User: The target is the putative Se/S carrier protein-like domain-containing protein from Porphyromonas macacae, possibly just one domain of it: MFSTTDRLYCLFPTTREFIRGMKAASGAGLKHRVISVPTRISHECGMCLEFAPELKEELQKLLIQEDISFEIAK

The starting binder is an antibody Fv: VH: EVQLVQSGAEVKKPGESLKISCKGSGYTFTDYSIGWVRQMPGKGLEWMGMIYPAVSLTYYSEKFKVQVTISADKSISTAYLQWSSLKASDTAMYYCARNGSRTSMALDYWGQGTLVTVSS VL: DIVMTQTPLSLSVTPGQPASISCRSSQSLVDSFGFNDLHWYLQKPGQSPQLLIYEVSNRASGVPDRFSGSGSGTDFTLKISRVEAEDVGVYYCMQSLDHQYTFGQGTKVEIK

Predicted complex (target, then binder):
Amino acid sequence: MFSTTDRLYCLFPTTREFIRGMKAASGAGLKHRVISVPTRISHECGMCLEFAPELKEELQKLLIQEDISFEIAK
Amino acid sequence: EVQLVQSGAEVKKPGESLKISCKGSGYTFTDYSIGWVRQMPGKGLEWMGMIYPAVSLTYYSEKFKVQVTISADKSISTAYLQWSSLKASDTAMYYCARNGSRTSMALDYWGQGTLVTVSS
Amino acid sequence: DIVMTQTPLSLSVTPGQPASISCRSSQSLVDSFGFNDLHWYLQKPGQSPQLLIYEVSNRASGVPDRFSGSGSGTDFTLKISRVEAEDVGVYYCMQSLDHQYTFGQGTKVEIK
Repeated sequence: MFSTTDRLYCLFPTTREFIRGMKAASGAGLKHRVISVPTRISHECGMCLEFAPELKEELQKLLIQEDISFEIAK
Repeated sequence: EVQLVQSGAEVKKPGESLKISCKGSGYTFTDYSIGWVRQMPGKGLEWMGMIYPAVSLTYYSEKFKVQVTISADKSISTAYLQWSSLKASDTAMYYCARNGSRTSMALDYWGQGTLVTVSS
Repeated sequence: DIVMTQTPLSLSVTPGQPASISCRSSQSLVDSFGFNDLHWYLQKPGQSPQLLIYEVSNRASGVPDRFSGSGSGTDFTLKISRVEAEDVGVYYCMQSLDHQYTFGQGTKVEIK
């Protein structure tokens, strides 16, 4: 059974950056889901990475090392 | 087709250094991690660690993290496993394997193995 | 480390009969998205291991449908509905919940 979990969302300025971020997260083995950006965060359609808060620092470090632009939202 | 080709068998003495290789082809090397798996003679499989070559991000099994170094040279699509000082207990078959689908951590393609024999 | 325990460690099967292999983990393998991070491999005699089943029940490409996986949490099963000569070898479960992957001890399957 899952524990109750908060989720964080990694947003990207473009589809190209999203694809780069998705590949990096997958390649490094960081657990995530690919979903549409929740409408409460943005009224524009787009894709983001959903992940557990425990992975925030590791994901951010990875994306910075790959020079990928991103923003974390709740 | 995805292939992982490993360097040839090695016969070494205790105390010697060794670096074995795993060359990936048929896919974008920097998109996937490469793991290393040990199989001692007559024994099961043991995961040793992995590397994500795009940024040389490594993860080690706690058992192996002080015993080996995992590295990669992405310019030639090659991952490495190395020892600074071999022991007889390092005698084993060593496999490299690729992480599976982009969302799965299963090991979907495996190298042919490199037999390392360490004896006096 | 998460300990993976396979039973039985050895299995002798009459051709055409079913086989079942159990894998139990020392803690739940359910990840933060509800998936069980459990995989099965076959190492045929003299060969490298090959992926059979990923994430409990998904067959890898080219794997016959006589292979199936099931289970959740800490208890997982690999079934072969009709064992064939080409199915001999050692079967391993592996967990990938975090970056400390561990294998079960292996189950040797033979034809008798």

Where do they meet?

Model: The heavy chain (HC) covers a helical patch of the target around Gly27, Ala28, Leu62 and Glu66. The light chain (LC) meets target Arg7, Lys31 to Arg33, Glu50 and Phe51. Numbering runs sequentially along each chain, without an antibody scheme. All structures and binding changes here are computed predictions, not measurements.

User: Could LC Phe33 to Asp, with LC Leu97 to Gln, boost binding?

Model: No, predicted binding falls sharply. LC Phe33, in CDR-L1, originally lies against target Arg7, Lys31 to Arg33, Glu50 and Phe51, while LC Leu97 only grazes Lys31. The variant has no reliable pose. Losing the broad aromatic contact is a plausible cause, though the substitutions are not separated.

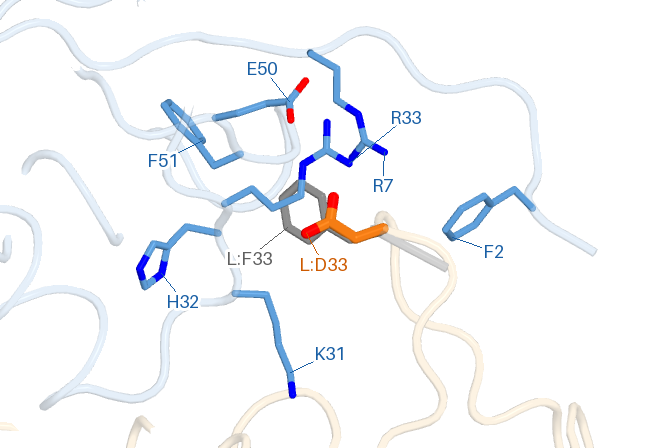
LC Phe33 to Asp is overlaid on the earlier pose, with the old side chain gray, the new one orange and target residues, including Arg7, His32 and Arg33, blue. The close-ups each come from a single predicted structure, whose polar contacts are dashed; the discussion ignores those that don't recur across predictions.

User: How does LC Asp37 to Gly affect the bound state?

Model: The modelled bound state is greatly destabilised. This CDR-L1 aspartate forms a salt bridge with target Lys31, and with glycine the antibody cannot be confidently placed. As the only substitution, it suggests that the charge pair is an anchor.

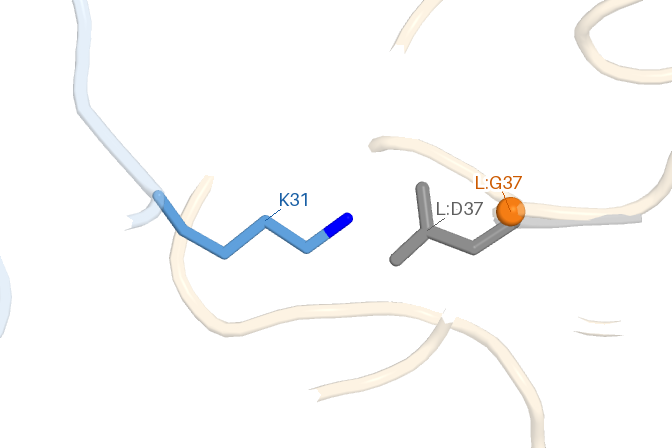
LC Asp37 to Gly is overlaid on the earlier pose beside target Lys31.

User: Does HC Arg102 to Met, with LC Ser32 to Glu, reduce affinity?

Model: Yes, predicted affinity decreases. HC Arg102, in CDR-H3, brushes target Ser26 and His32, and LC Ser32 has a backbone hydrogen bond to target Arg7. No dependable pose emerges, so the contacts leave the loss unexplained.

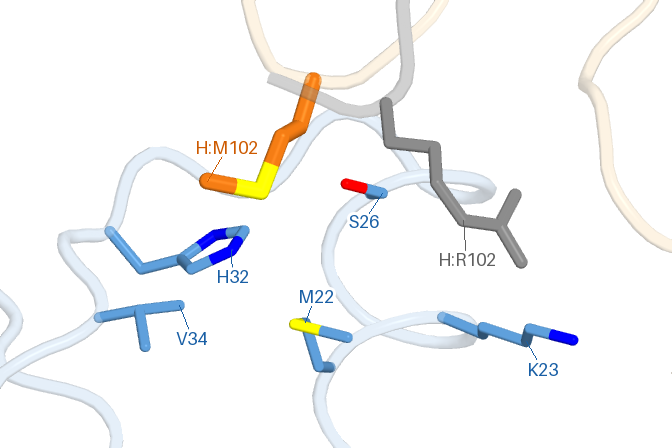
HC Arg102 to Met is shown near target Lys23, Ser26 and His32.

User: Does a design with HC Tyr52 to Ala, Val55 to Ser and Arg102 to Asn outperform the current lead?

Model: No, it is predicted to underperform badly. In CDR-H2, Tyr52 normally rests on target Ala24, Gly27, Ala28 and Leu62 and hydrogen bonds to Glu66, while HC Val55 covers target Gln65 and Glu66. The new pose is uncertain, but smaller side chains probably leave these helices uncovered.

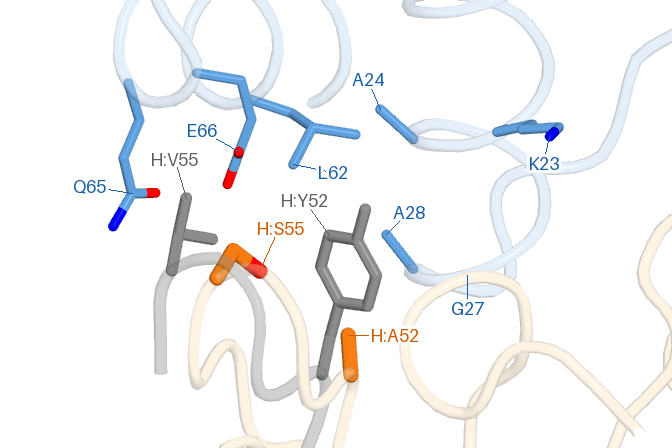
HC Tyr52 to Ala and Val55 to Ser appear with target Ala28, Leu62, Gln65 and Glu66.

User: Could HC Ser33 to Ala, with HC Arg102 to Phe, strengthen binding?

Model: No, binding is expected to weaken greatly. HC Ser33, in CDR-H1, hydrogen bonds to the backbone of target Gly27 through both its own backbone and its hydroxyl. Alanine lacks that hydroxyl, which may matter more than the peripheral HC 102 substitution, although there is no trustworthy pose to check.

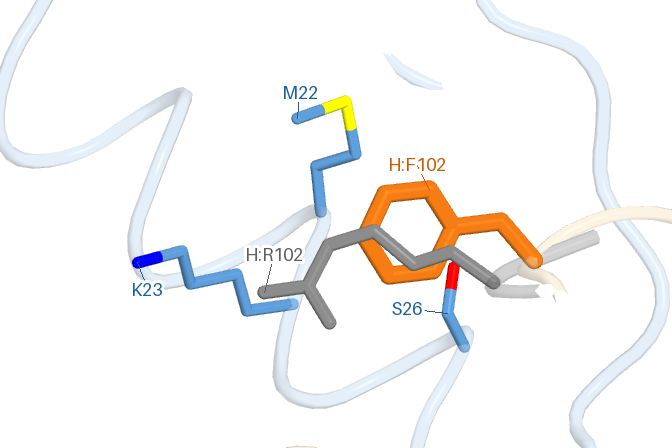
HC Arg102 to Phe is overlaid on the earlier pose near target Met22, Lys23 and Ser26.

User: What do HC Tyr52 to Val, HC Tyr59 to Phe and LC Leu97 to His do to the bound state?

Model: They strongly destabilise it in the prediction, leaving no clear pose. The HC substitutions remove the hydroxyls that bond to target Glu66 and Glu58, respectively. Those acidic residues may need hydrogen bond donors, but no single substitution can be blamed.

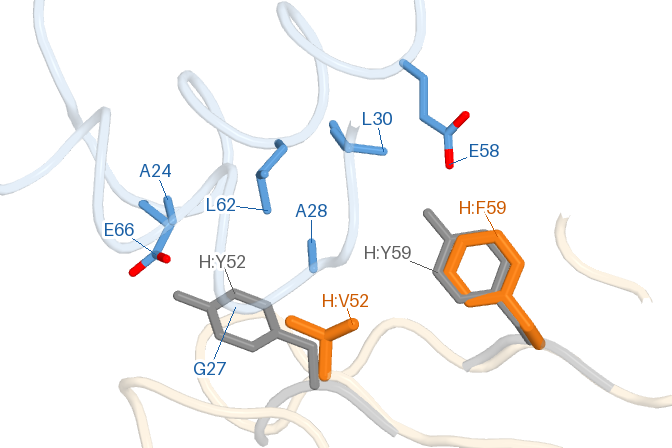
HC Tyr52 to Val and Tyr59 to Phe are overlaid on the earlier pose by target Glu58, Leu62 and Glu66.

User: Does HC Ser33 to Leu, with LC Ser32 to Gln, lower affinity?

Model: Yes, computed affinity drops steeply. The serines bond to target Gly27 and Arg7, respectively, and their replacements cannot be reliably positioned. Leucine has no hydroxyl and may be too bulky so near the target backbone.

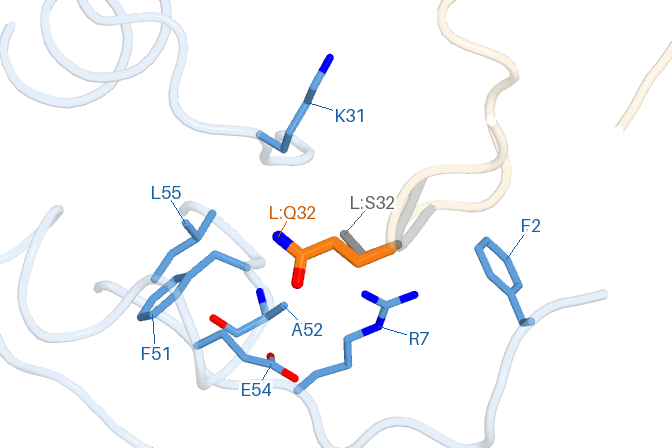
LC Ser32 to Gln is overlaid on the earlier pose near target Arg7, Phe51 and Ala52.

User: Does HC Ser104 to Asn, with LC Ser32 to Asp, beat the current lead?

Model: Yes, it is predicted to outperform the starting design and becomes the current lead. HC Ser104 has no steady contact, whereas the longer asparagine hydrogen bonds to target Lys31. Nearby, HC Ser101 settles against target Ser26. LC Asp32 gives up the backbone bond and only skims target Arg7 and Ala52, so the gain plausibly comes from CDR-H3. Both substitutions carry forward.

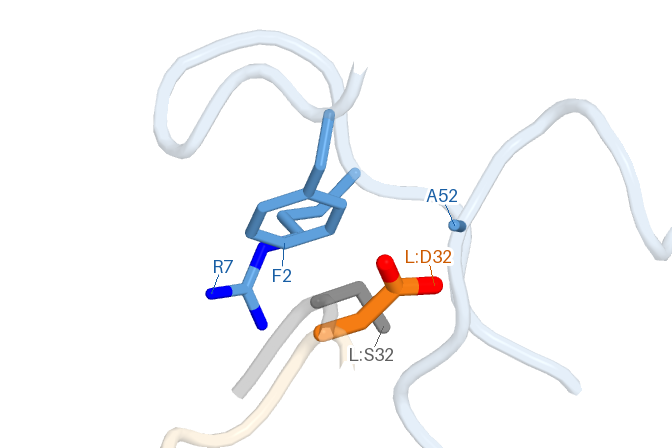
LC Ser32 to Asp is shown with target Phe2, Arg7 and Ala52.

User: Could HC Tyr52 to Arg, HC Val55 to Ala and LC Asp32 to Tyr improve binding?

Model: No, modelled binding is much weaker. HC Arg52 forms a salt bridge with target Glu66 but loses Leu62, and HC Ala55 no longer reaches target Gln65. LC Tyr32 leans on target Arg7 and Ala52, while LC Phe33 loses its Arg7 contact. Charge pairing apparently cannot replace the lost packing.

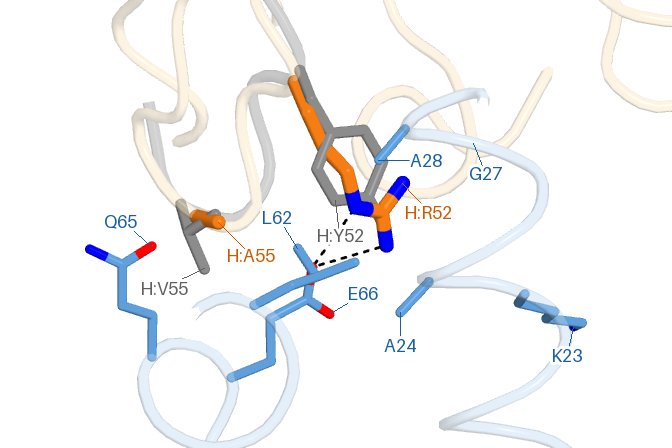
HC Tyr52 to Arg and Val55 to Ala appear with target Leu62, Gln65 and Glu66.

User: How would you characterise the bound state after HC Asn104 to Trp, LC Phe33 to His and LC His99 to Tyr?

Model: It is predicted to be destabilised. HC Trp104 loses the bond to target Lys31, and LC His33 bonds to target Arg7 but leaves Lys31 and Glu50. LC Tyr99 extends its backbone bonding along target Ala28 to Leu30, and HC Asp31 gains a salt bridge with target Lys23. These additions seem not to offset the losses around Lys31.

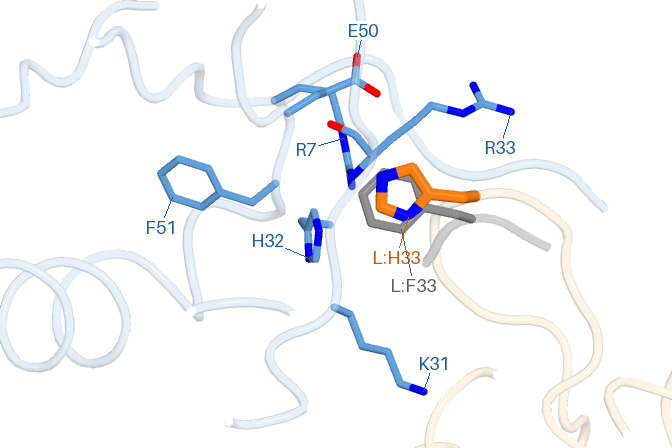
LC Phe33 to His is shown among target Arg7, Lys31, His32, Arg33 and Glu50.

User: Does LC Ser96 to Glu reduce affinity?

Model: Yes, predicted affinity falls a long way, with no convincing pose. This CDR-L3 serine bonds through its backbone to target Lys31. Glutamate might look complementary to lysine, but its extra length may crowd the site.

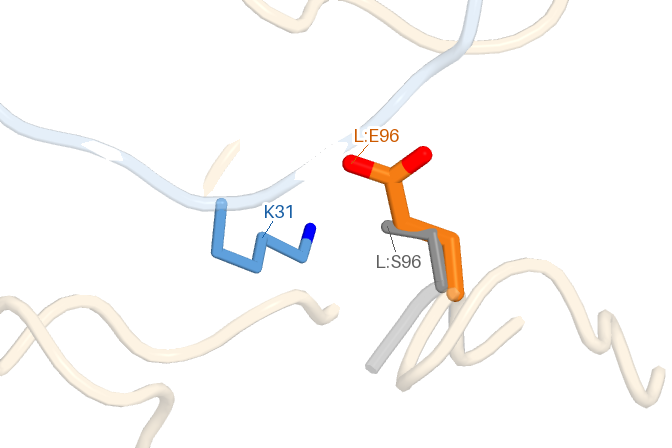
LC Ser96 to Glu is overlaid on the earlier pose beside target Lys31.

User: Does HC Tyr52 to Asp, with LC Leu97 to Gln, outperform the current lead?

Model: No, its computed binding is far poorer, and its placement is uncertain. Aspartate removes the ring covering target Gly27, Ala28 and Leu62 and may repel Glu66. LC Leu97 hardly meets the target, though its substitution could also contribute.

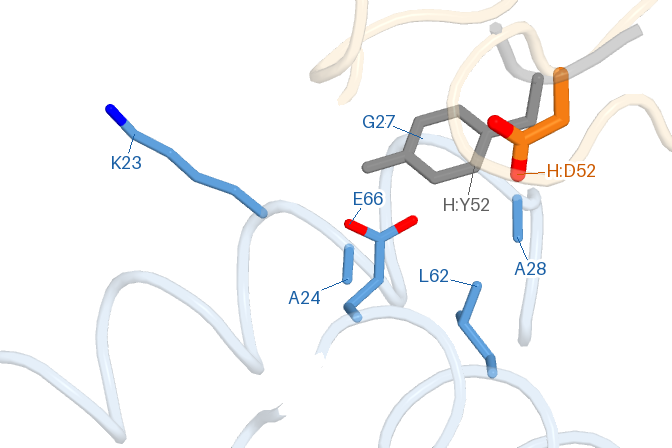
HC Tyr52 to Asp is shown with target Gly27, Ala28, Leu62 and Glu66.

User: Could LC Phe35 to Gly boost binding?

Model: Yes, predicted binding improves, and this design becomes the current lead. Neither residue touches the target steadily, so contacts do not explain the gain. Glycine might let CDR-L1 adopt a more suitable shape.

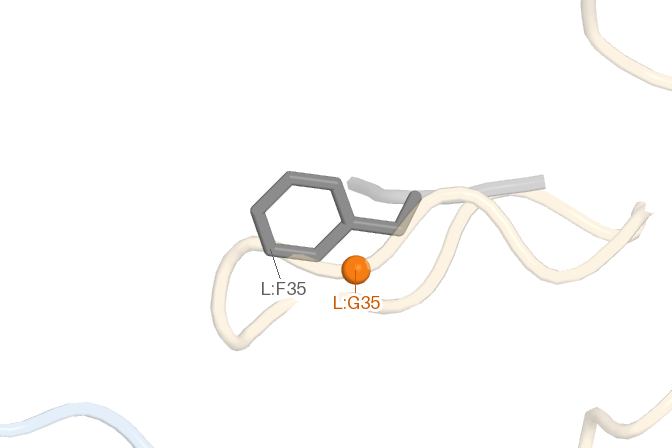
LC Phe35 to Gly is shown with no target residue close enough to draw.

User: What is the impact of HC Arg102 to Phe alone on the bound state?

Model: Its modelled stability is about the same, so arginine stays. Phenylalanine rests on target Ser26, where arginine has no lasting contact, without evident benefit. This hints that HC Ser33 to Ala drives the loss in the earlier pairing, although the background differs.

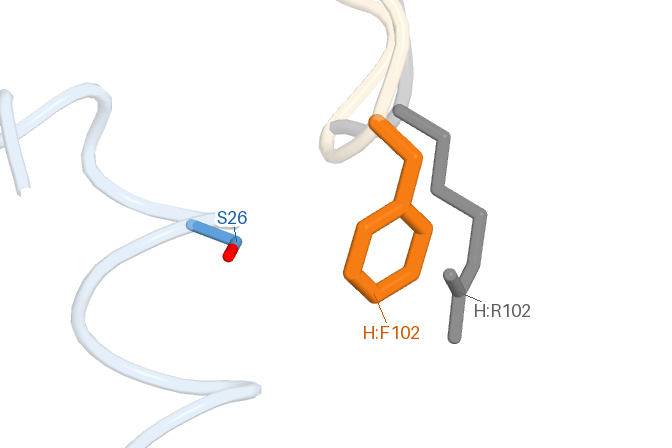
HC Arg102 to Phe is shown beside target Ser26.

User: Does HC Met105 to Tyr, with LC Asp32 to Gly, lower affinity?

Model: Yes, expected affinity decreases sharply. HC Tyr105 keeps methionine's contact with target Gly29 and adds Lys31. LC Gly32 trades a faint touch on target Phe2 for a backbone bond to Arg7. These contacts do not account for the loss, though crowding near Lys31 or a looser CDR-L1 might.

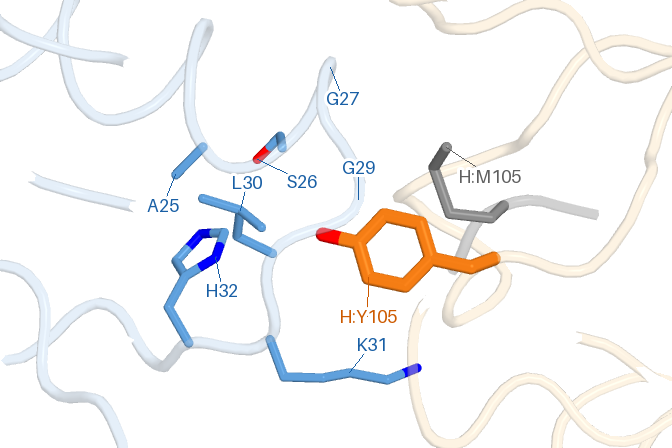
HC Met105 to Tyr appears with target Gly29, Leu30 and Lys31.

User: Does a design with HC Ser33 to Gln, Tyr52 to Val and Ser101 to Asn surpass the current lead?

Model: No, it is predicted to fall far short, with no settled pose. The original residues fit against target Ser26, Gly27 and Ala28. Enlarging both serines while removing the tyrosine ring probably spoils that close fit.

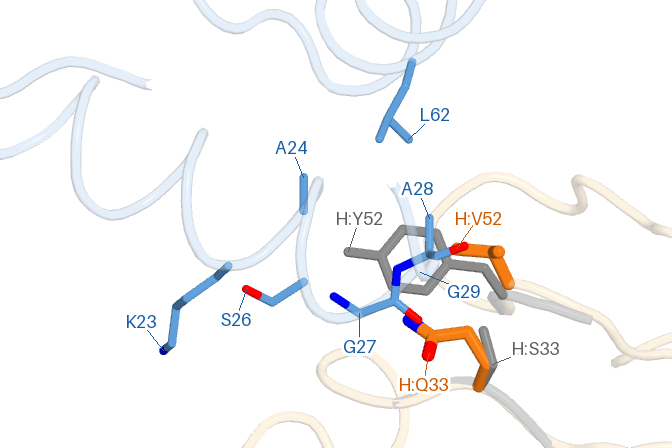
HC Tyr52 to Val and Ser33 to Gln are overlaid on the earlier pose near target Gly27, Ala28 and Leu62.

User: Could HC Tyr59 to Lys, HC Ser101 to Tyr and LC Asp32 to Phe strengthen binding?

Model: Yes, computed binding strengthens, and all three enter the current lead. HC Lys59 replaces a hydrogen bond to target Glu58 with a salt bridge. HC Tyr101 keeps target Ser26, reaches Lys31 and hydrogen bonds to the backbone and side chain of His32. LC Phe32 spreads over target Arg7, Phe51, Ala52 and Pro53, a largely nonpolar patch suited to a ring.

Elsewhere, LC Asp31 gains contact with target Lys31, LC Phe33 leaves target Phe51, and LC His99 loses its bonds to the target backbone. Any of the substitutions could supply the net gain.

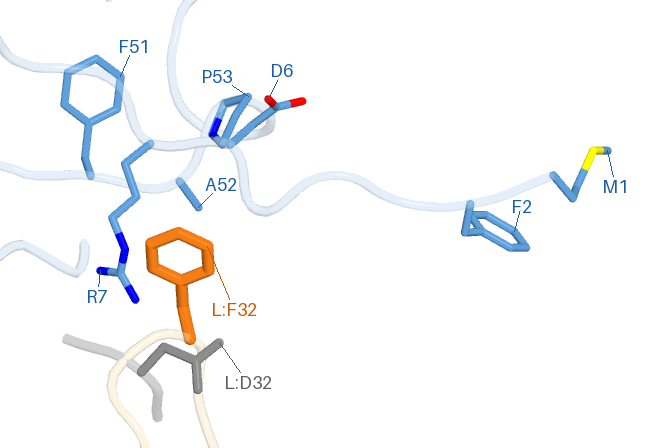
LC Asp32 to Phe is shown with target Arg7, Phe51, Ala52 and Pro53.

User: How do HC Tyr101 to Ser, LC Phe32 to Glu and LC Phe33 to Tyr affect the bound state?

Model: It is heavily destabilised in the prediction, so the current lead stands. HC Ser101 retains only target Ser26, and LC Asp31 loses target Lys31. LC Glu32 exchanges the ring's packing for a salt bridge with target Arg7 and a backbone bond to Arg33. Although LC Tyr33 broadens its contacts, that apparently cannot compensate for removing the other two rings.

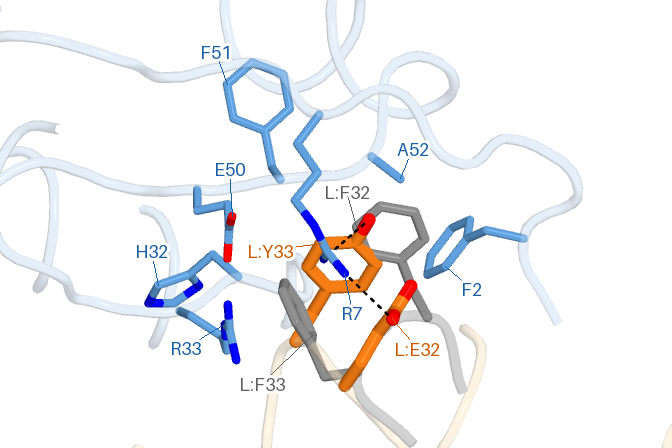
LC Phe33 to Tyr and Phe32 to Glu appear with target Arg7, His32, Arg33 and Phe51.

User: Which design ranks highest overall?

Model: The one carrying HC Lys59, Tyr101 and Asn104 with LC Phe32 and Gly35, which is predicted to bind far better than the start: VH: EVQLVQSGAEVKKPGESLKISCKGSGYTFTDYSIGWVRQMPGKGLEWMGMIYPAVSLTKYSEKFKVQVTISADKSISTAYLQWSSLKASDTAMYYCARNGYRTNMALDYWGQGTLVTVSS VL: DIVMTQTPLSLSVTPGQPASISCRSSQSLVDFFGGNDLHWYLQKPGQSPQLLIYEVSNRASGVPDRFSGSGSGTDFTLKISRVEAEDVGVYYCMQSLDHQYTFGQGTKVEIK

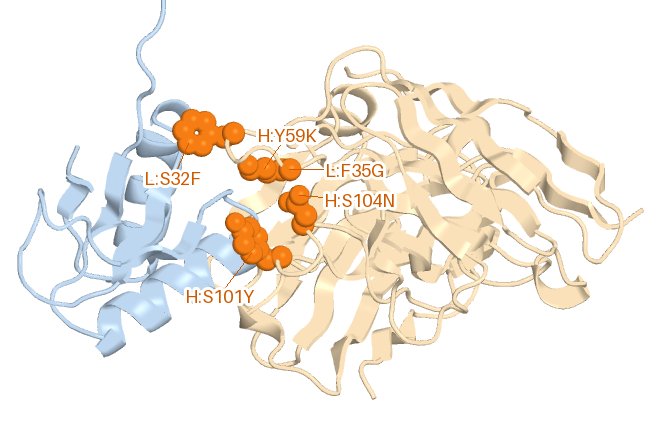
The whole final complex shows the target in pale blue and the binder in pale orange, with side chains that differ from the start as orange spheres.

User: What does this target want from a binder?

Model: The predictions favour surrounding target Lys31 with an acid at LC 37, a hydrogen bonding asparagine at HC 104 and a small serine at LC 96. They favour aromatic rings at HC 52 against the helices, HC 101 beside target His32, LC 32 over target Phe51 to Pro53, and LC 33 along target Lys31 to Arg33. The preferred design also sets HC Ser33, Val55, Lys59 and Met105 against target Gly27, Gln65, Glu58 and Gly29, respectively, and has glycine at LC 35.

The clearest things to avoid are glycine at LC 37 and glutamate at LC 96. Replacing HC Ser33 or Tyr52 also consistently accompanies large predicted losses, although this, like most of these preferences, is inferred from combined substitutions.